Designing a minibinder against the heterocyst frequency control protein PatD

Target sequence: MLPPTHQKTYEKFKQSLVKLMEWQSEGQFSPKWGRDLSQLLLKAQTIFQFEVLVLDNEQLPPDLAYVLQSCETEIHKQLRLLLMDAHYLQSARHPETIHNRIELFRDRLSRLINDCHQLLQ

Starting binder sequence: LEEFFRELEPILKKYGEPTPEAREEARELAERYLEKHGNFKENAEFIVDYIMENWDVMRKDFGLDQ

The two are predicted to dock like this:
Amino acid sequence: MLPPTHQKTYEKFKQSLVKLMEWQSEGQFSPKWGRDLSQLLLKAQTIFQFEVLVLDNEQLPPDLAYVLQSCETEIHKQLRLLLMDAHYLQSARHPETIHNRIELFRDRLSRLINDCHQLLQ
Amino acid sequence: LEEFFRELEPILKKYGEPTPEAREEARELAERYLEKHGNFKENAEFIVDYIMENWDVMRKDFGLDQ
């Protein structure tokens, strides 16, 4: 469905998120963990900002261009929420709030990965 | 953003609920922080929305339980 350049770029972006998911599942929470999480998220956001958002959708069929524009808006919002979660986790102190925030983070990241996967189908 | 959340604590202490007044003070803080760090200003509303949605959690985390 996607043109080859779009396919390659979204696959690269999805893989950066998958690597992040794998990294976070192997570690234990700490302030350093939160800082490292933030840095990995910034790398994913850089791929999104400088490679995904610069893809040319103008010559695509109108319905596909609409879907991609909608996906770009949603992905951007979700990445910013993930980054906020990662930053908050650096300062969170209460074990219950930390646990709940990490679970919300995981759910959001998993959903974002699935959205990319569906787009690539 | 560690510094930002630390500076947020006085606002969380001042307002027990995420009132419009609390929102405005949080917005002013977010705007100052974004200007200081050279990020895009247009995202202050996003940061404020996040804070409002997580007000009680953040108060609990600072020991400001209701």

All structures and effects described here are computed predictions, and real binding may differ.

1. Problem: The starting design is the first incumbent, the best design so far. What does F46→G, in its third helix, do? Solution: It is predicted to weaken binding. The binder's F46 rests against target R80 and L81, and with glycine there the variant cannot be placed reliably. Removing the ring probably leaves a gap, and glycine may also loosen the helix.

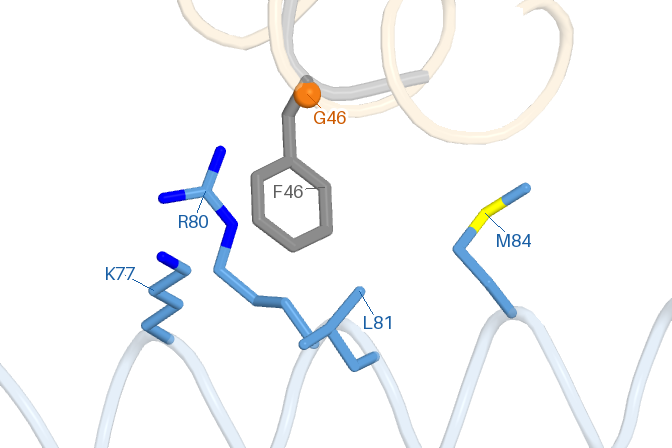
Binder F46→G near target K77, R80, L81 and M84, overlaid on the incumbent's pose, with the old side chain gray, the new residue orange and target residues blue. Throughout, dashed lines are the polar contacts of just the one model drawn; the description keeps to bonds found in a majority of the models.

2. Problem: What follows from E42→L, in a binder loop? Solution: Predicted binding is about the same, so the incumbent stays. The glutamate has no steady partner, whereas leucine meets target L83 and M84, a natural hydrophobic match. Elsewhere, binder D61 gains a backbone hydrogen bond to target H94 and binder V57 leaves target T97. New contacts need not add up to a net gain.

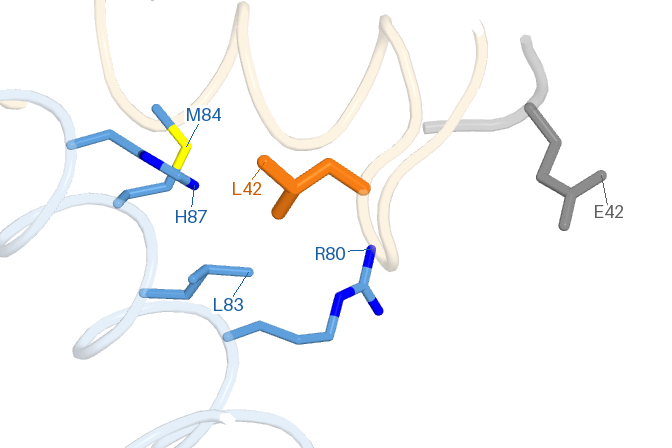
Binder E42→L beside target R80, L83, M84 and H87.

3. Problem: How does K41→M, in the same loop, fare? Solution: It is expected to make little difference and is not kept. Unlike the lysine, which makes no lasting contact, methionine lies against target Q45, H76 and R80, with a backbone hydrogen bond to R80. Binder V57 and D61 each lose an interaction with target T97, which may offset this.

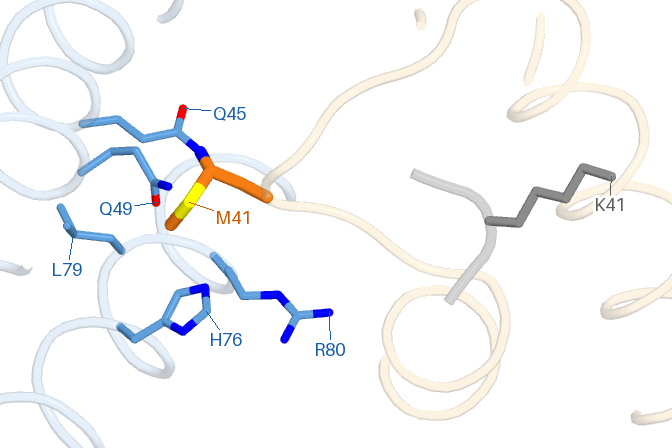
Binder K41→M among target Q45, Q49, H76, L79 and R80.

4. Problem: What is the effect of F5→L, in the binder's first helix? Solution: It is predicted to diminish binding sharply. The phenylalanine sits against target H87 and Y88, and the leucine variant has no dependable binding arrangement. Leucine is also hydrophobic, so these two target rings seem to prefer a broad, flat partner.

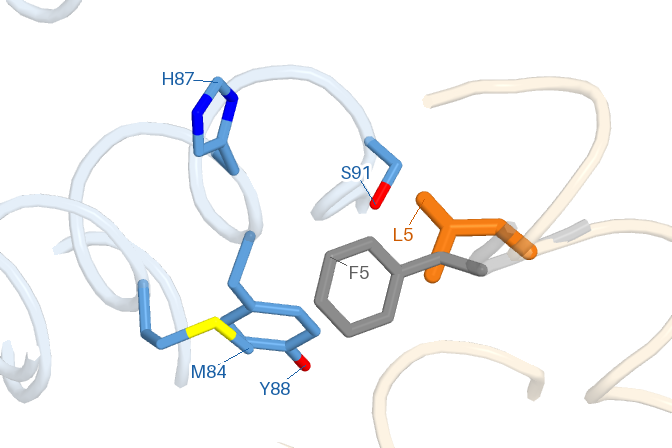
Binder F5→L on the incumbent's pose, near target H87 and Y88.

5. Problem: What happens when N43→M, in a loop, joins N54→D and K60→R in the third helix? Solution: The predicted effect is strongly negative, and the binder's placement becomes uncertain. In the incumbent, N43 grazes target R80, N54 hydrogen-bonds to target R101, and K60 forms a salt bridge with target E96 while touching T97. Both new charges look compatible with those partners, so the contacts offer no clear explanation or single culprit.

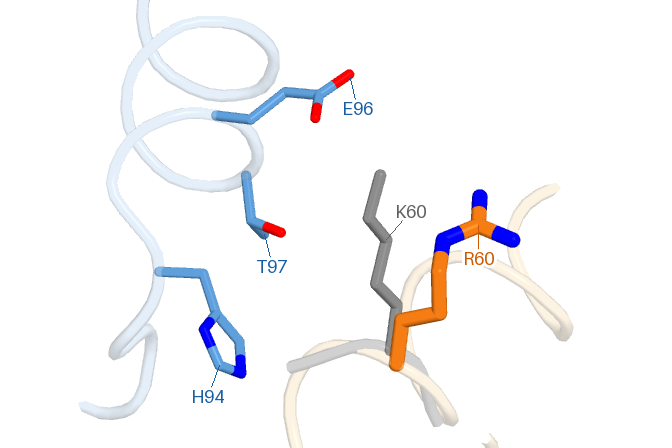
Binder K60→R with target H94, E96 and T97.

6. Problem: How does the binder respond to M58→L, in its third helix? Solution: This is expected to hurt binding badly. The methionine leans on target Y88, and no trustworthy pose emerges with leucine. A flexible, unbranched side chain may fit against that ring better than a branched one.

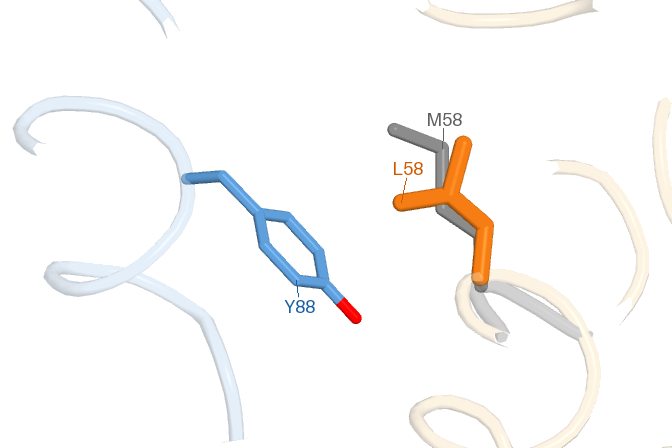
Binder M58→L on the incumbent's pose, next to target Y88.

7. Problem: What does R6→D do in the first helix? Solution: It is predicted to strengthen binding, and this variant becomes the incumbent. The arginine has no steady contact, but aspartate forms a salt bridge with target R93. Reversing the charge near that positive residue is the likely benefit. Binder E2 and F5 also gain contacts with target S91, and binder F40 with target H87, while binder V57 leaves target T97.

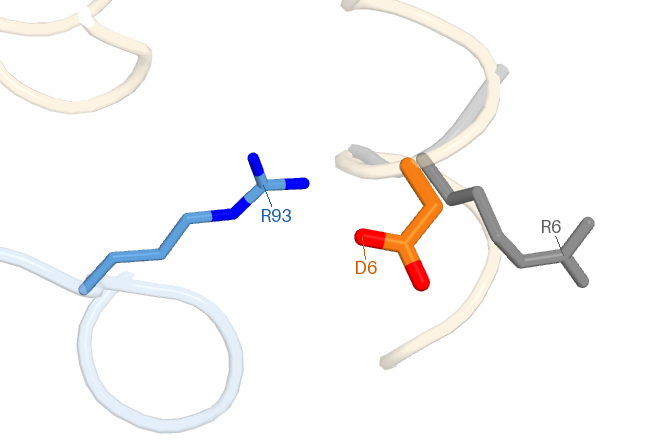
Binder R6→D and target R93.

8. Problem: What comes of combining L1→F at the binder's tip, F5→K in the first helix and F46→L in the third? Solution: Together they are predicted to weaken binding greatly, leaving no reliable pose. In the incumbent, L1 only brushes target H87, but F5 covers target H87, Y88 and S91, and F46 covers target R80, L81 and M84. Losing both rings is a plausible cause, though the three effects cannot be separated.

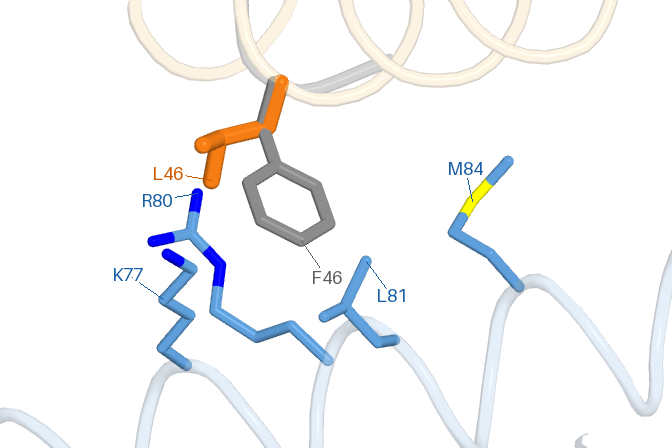
Binder F46→L on the incumbent's pose, near target R80, L81 and M84.

9. Problem: How do the loop substitutions K41→G and E42→H fare with M58→Q in the third helix? Solution: Their predicted effect is negative. G41 lacks the lysine's faint contact with target Q49 and F50, and H42 trades a salt bridge with target R80 for contact with target T73 and K77. Binder Q58 still meets target Y88 and adds a hydrogen bond to S91. The whole binder shifts, gaining contacts with target R80 and M84 but losing the salt bridges from its D6 and E9 to target R93. The lost charge pairs may outweigh the gains.

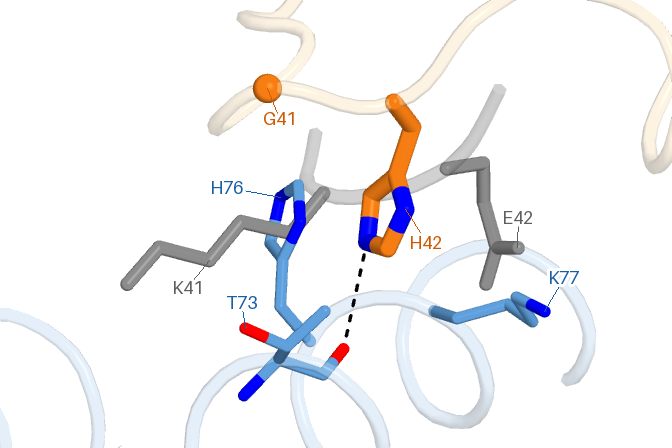
Binder E42→H and K41→G with target T73, H76 and K77.

10. Problem: What if the first helix takes E2→D, F5→I and E9→G? Solution: The set is expected to hurt severely, and the variant finds no convincing position. It alters three attachment points: binder E2 has a backbone hydrogen bond to target S91, F5 lies on target H87, Y88 and S91, and E9 pairs with target R93. The missing ring, the missing charge and a more flexible helix could all contribute.

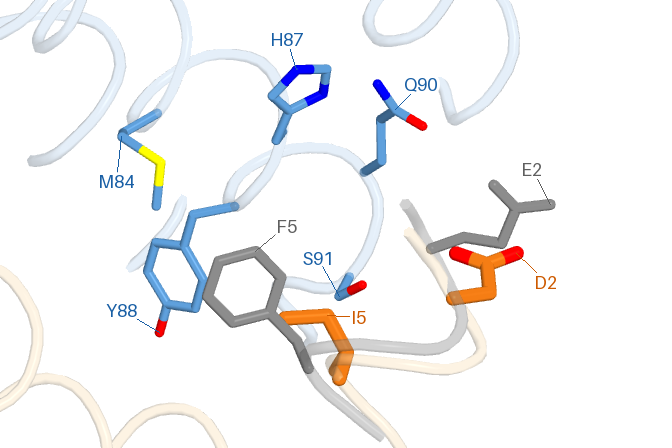
Binder F5→I and E2→D on the incumbent's pose, near target H87, Y88, Q90 and S91.

11. Problem: What is the result of F62→R, in the third helix? Solution: It is predicted to boost binding and joins R6→D in the incumbent. Both side chains touch target R93, but arginine adds a hydrogen bond to the backbone of target S91. That bond may outweigh the closeness of two positive charges, along with the loss of binder E2's bond to target S91 and binder E42's packing against target R80.

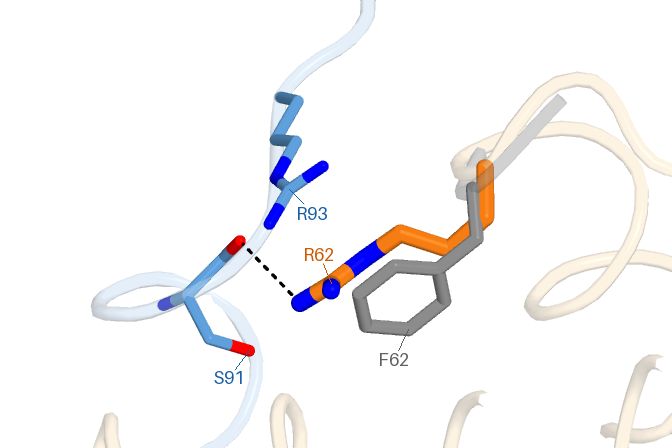
Binder F62→R beside target S91 and R93.

12. Problem: With D6 and R62 in the binder, what does F5→L do? Solution: Once more it is predicted to weaken binding greatly. The ring that meets target H87, Y88 and S91 is gone, and the complex cannot be modelled with confidence. The added polar contacts apparently cannot make up for it.

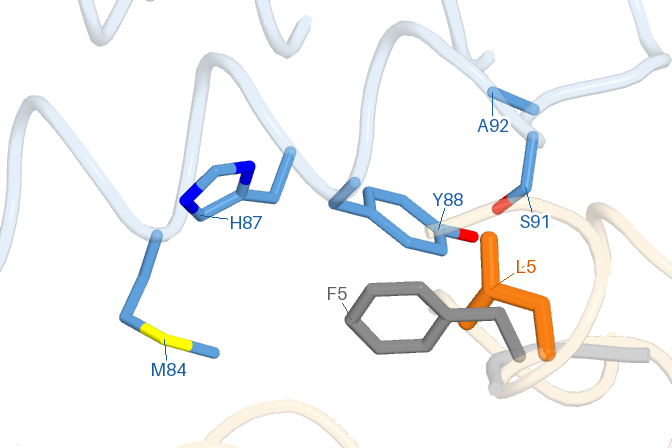
Binder F5→L on the incumbent's pose, near target H87, Y88, S91 and A92.

13. Problem: How does F46→Y, in the third helix, affect the design? Solution: It is expected to hurt. Tyrosine keeps the contacts with target R80 and M84 but loses L81, and binder R62 loses its hydrogen bond to target S91. The added hydroxyl may be too polar or bulky to settle beside the target's leucine.

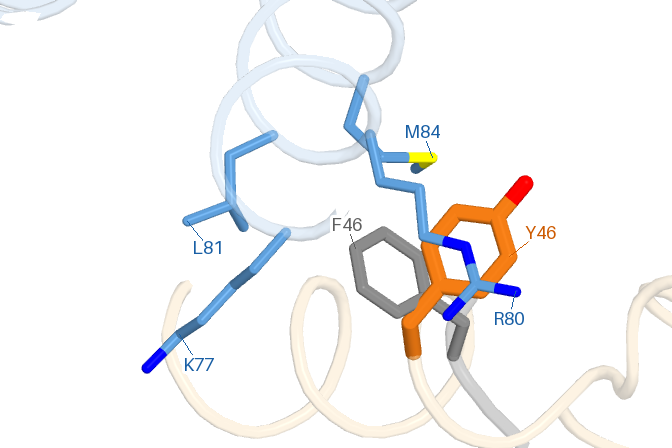
Binder F46→Y among target K77, R80, L81 and M84.

14. Problem: What does M58→L do to the present incumbent? Solution: It is predicted to diminish binding, though less than in variant 6. This time a pose holds, and leucine touches target Y88 as methionine does. Binder V57 and K60 reach target T97, and binder D61 bonds to target Y88. However, binder F5 leaves target S91 and binder Y50 loses its bond to target R101, suggesting that the branched side chain disturbs the surrounding fit.

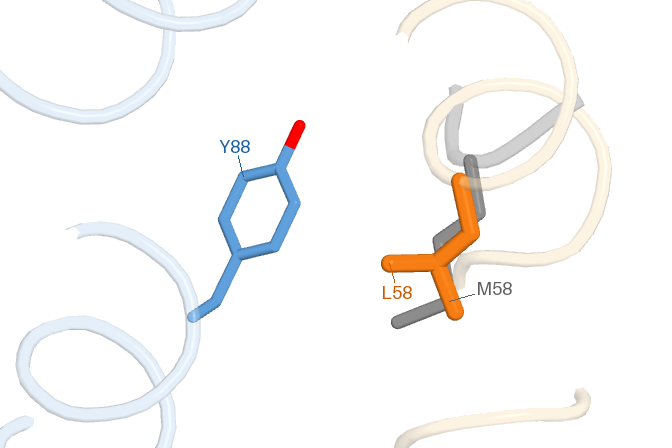
Binder M58→L against target Y88.

15. Problem: What follows when the third helix receives F46→L, Y50→I and D61→Y? Solution: The predicted effect is large and negative, with no well-defined pose. Besides the ring at binder position 46, two polar anchors are replaced. Binder Y50 lies on target M84 and D85 and hydrogen-bonds to target D85 and R101, while binder D61 bonds to target T97 and the backbone of target R93 and H94. Isoleucine has no hydroxyl, and tyrosine is probably too large for the aspartate's niche, but each one's share is unknown.

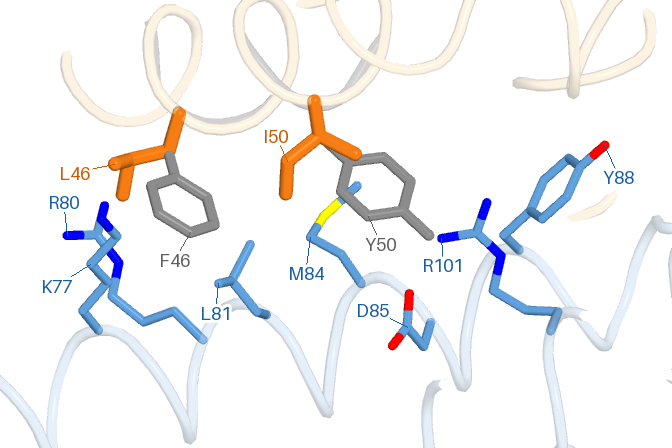
Binder Y50→I and F46→L on the incumbent's pose, near target R80, L81, M84, D85 and R101.

16. Problem: How does F5→Q fare in the first helix? Solution: It is predicted to weaken binding. Glutamine retains target Y88 and S91 but loses H87. Among other shifts, binder E2 leaves target Q90 and replaces binder E9 as a partner of target R93, and binder R62 loses its bond to target S91. Glutamine costs less than leucine does here, which suggests that shape and reach matter more than hydrophobicity alone.

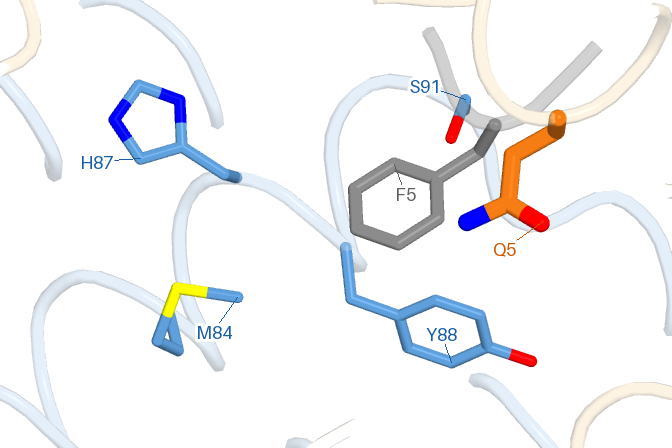
Binder F5→Q with target M84, H87, Y88 and S91.

17. Problem: What do the loop substitutions G16→P, K41→M and E42→L do together? Solution: They are expected to help, and all three enter the incumbent. Where the old residues hardly engage, M41 nestles against target Q45, H76, L79 and R80, with a backbone hydrogen bond to R80, and L42 meets target L83 and M84. Binder F40 gains target Q45 and Q49, although binder R62 loses its bond to target S91. Like the glycine before it, binder P16 makes no steady contact, but it may stiffen its loop. The wider nonpolar surface is a plausible benefit, yet K41→M and E42→L are each neutral on the starting design, so no single substitution earns the credit.

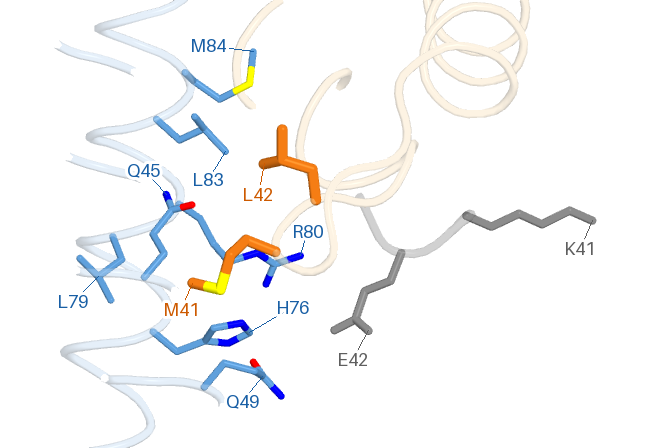
Binder K41→M and E42→L with target Q45, H76, L79, R80, L83 and M84.

18. Problem: What is the effect of I47→A, in the third helix? Solution: Predicted binding is essentially unchanged, and the incumbent keeps I47. Alanine still touches target M84, so isoleucine's extra bulk seems to add little.

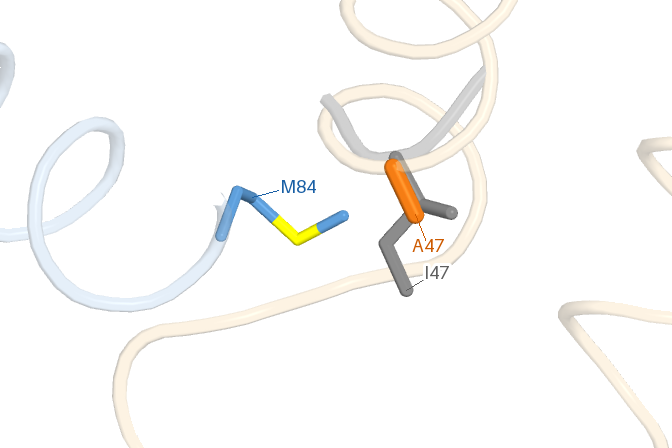
Binder I47→A next to target M84.

19. Problem: What happens with I47→T, Y50→Q and R62→E, all in the third helix? Solution: The combination is predicted to diminish binding sharply, and no credible pose remains. In the incumbent, I47 and Y50 both touch target M84, Y50 bonds to target D85 and R101, and R62 lies against target R93. Since position 47 tolerates alanine and glutamate should suit a positive neighbour, losing the tyrosine is the main suspect, though it is never changed alone.

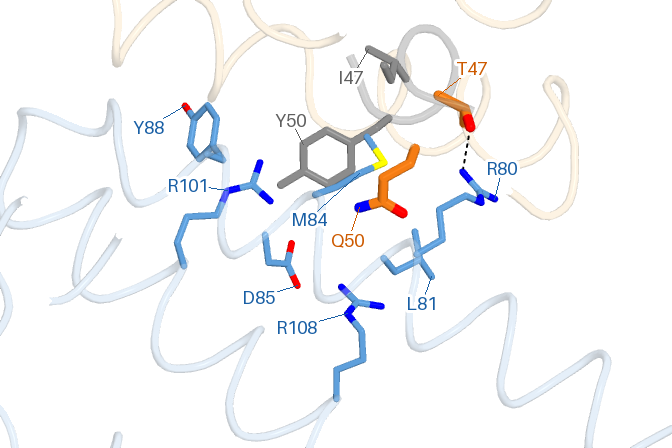
Binder Y50→Q and I47→T near target M84, D85, Y88 and R101.

The best design overall is variant 17, which carries R6→D, G16→P, K41→M, E42→L and F62→R. It is predicted to bind far more strongly than the starting design, and its interface is modelled with confidence.

Final binder sequence: LEEFFDELEPILKKYPEPTPEAREEARELAERYLEKHGNFMLNAEFIVDYIMENWDVMRKDRGLDQ

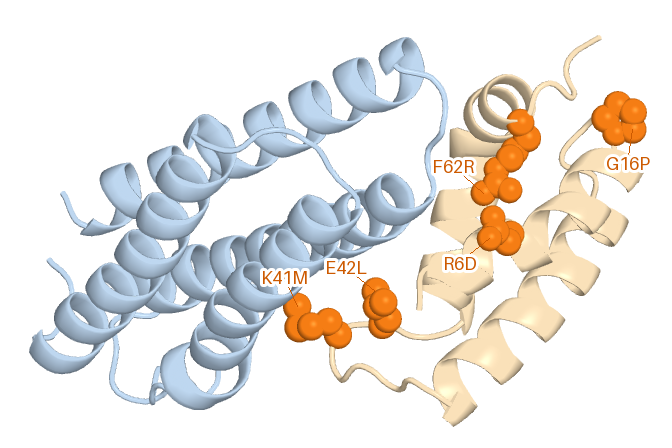
The whole final complex, with the target pale blue, the binder pale orange and side chains that differ from the start as orange spheres.

The predictions favor a binder that covers the target's helical surface from R80 to S91 with well-fitted aromatic and nonpolar side chains. That means phenylalanine at binder position 5 for target H87 and Y88, phenylalanine at 46 for target R80, L81 and M84, and methionine at 58 for target Y88. Binder M41 and L42, favored as a set with P16, extend this surface alongside binder F40, while position 47 can be as small as alanine.

Around that core, the predictions favor acidic partners for target R93, supplied by binder D6 and E9, and arginine over phenylalanine at binder position 62, though the final contacts do not explain that preference. Binder Y50 and N54 provide hydrogen bonds around target D85 and R101, and binder D61 holds the target loop at R93 and H94. These three look worth keeping, although the evidence comes only from combined substitutions. The changes to avoid are replacing either phenylalanine at 5 or 46, even with a similar residue, putting leucine at 58, and stripping away several established contacts at once.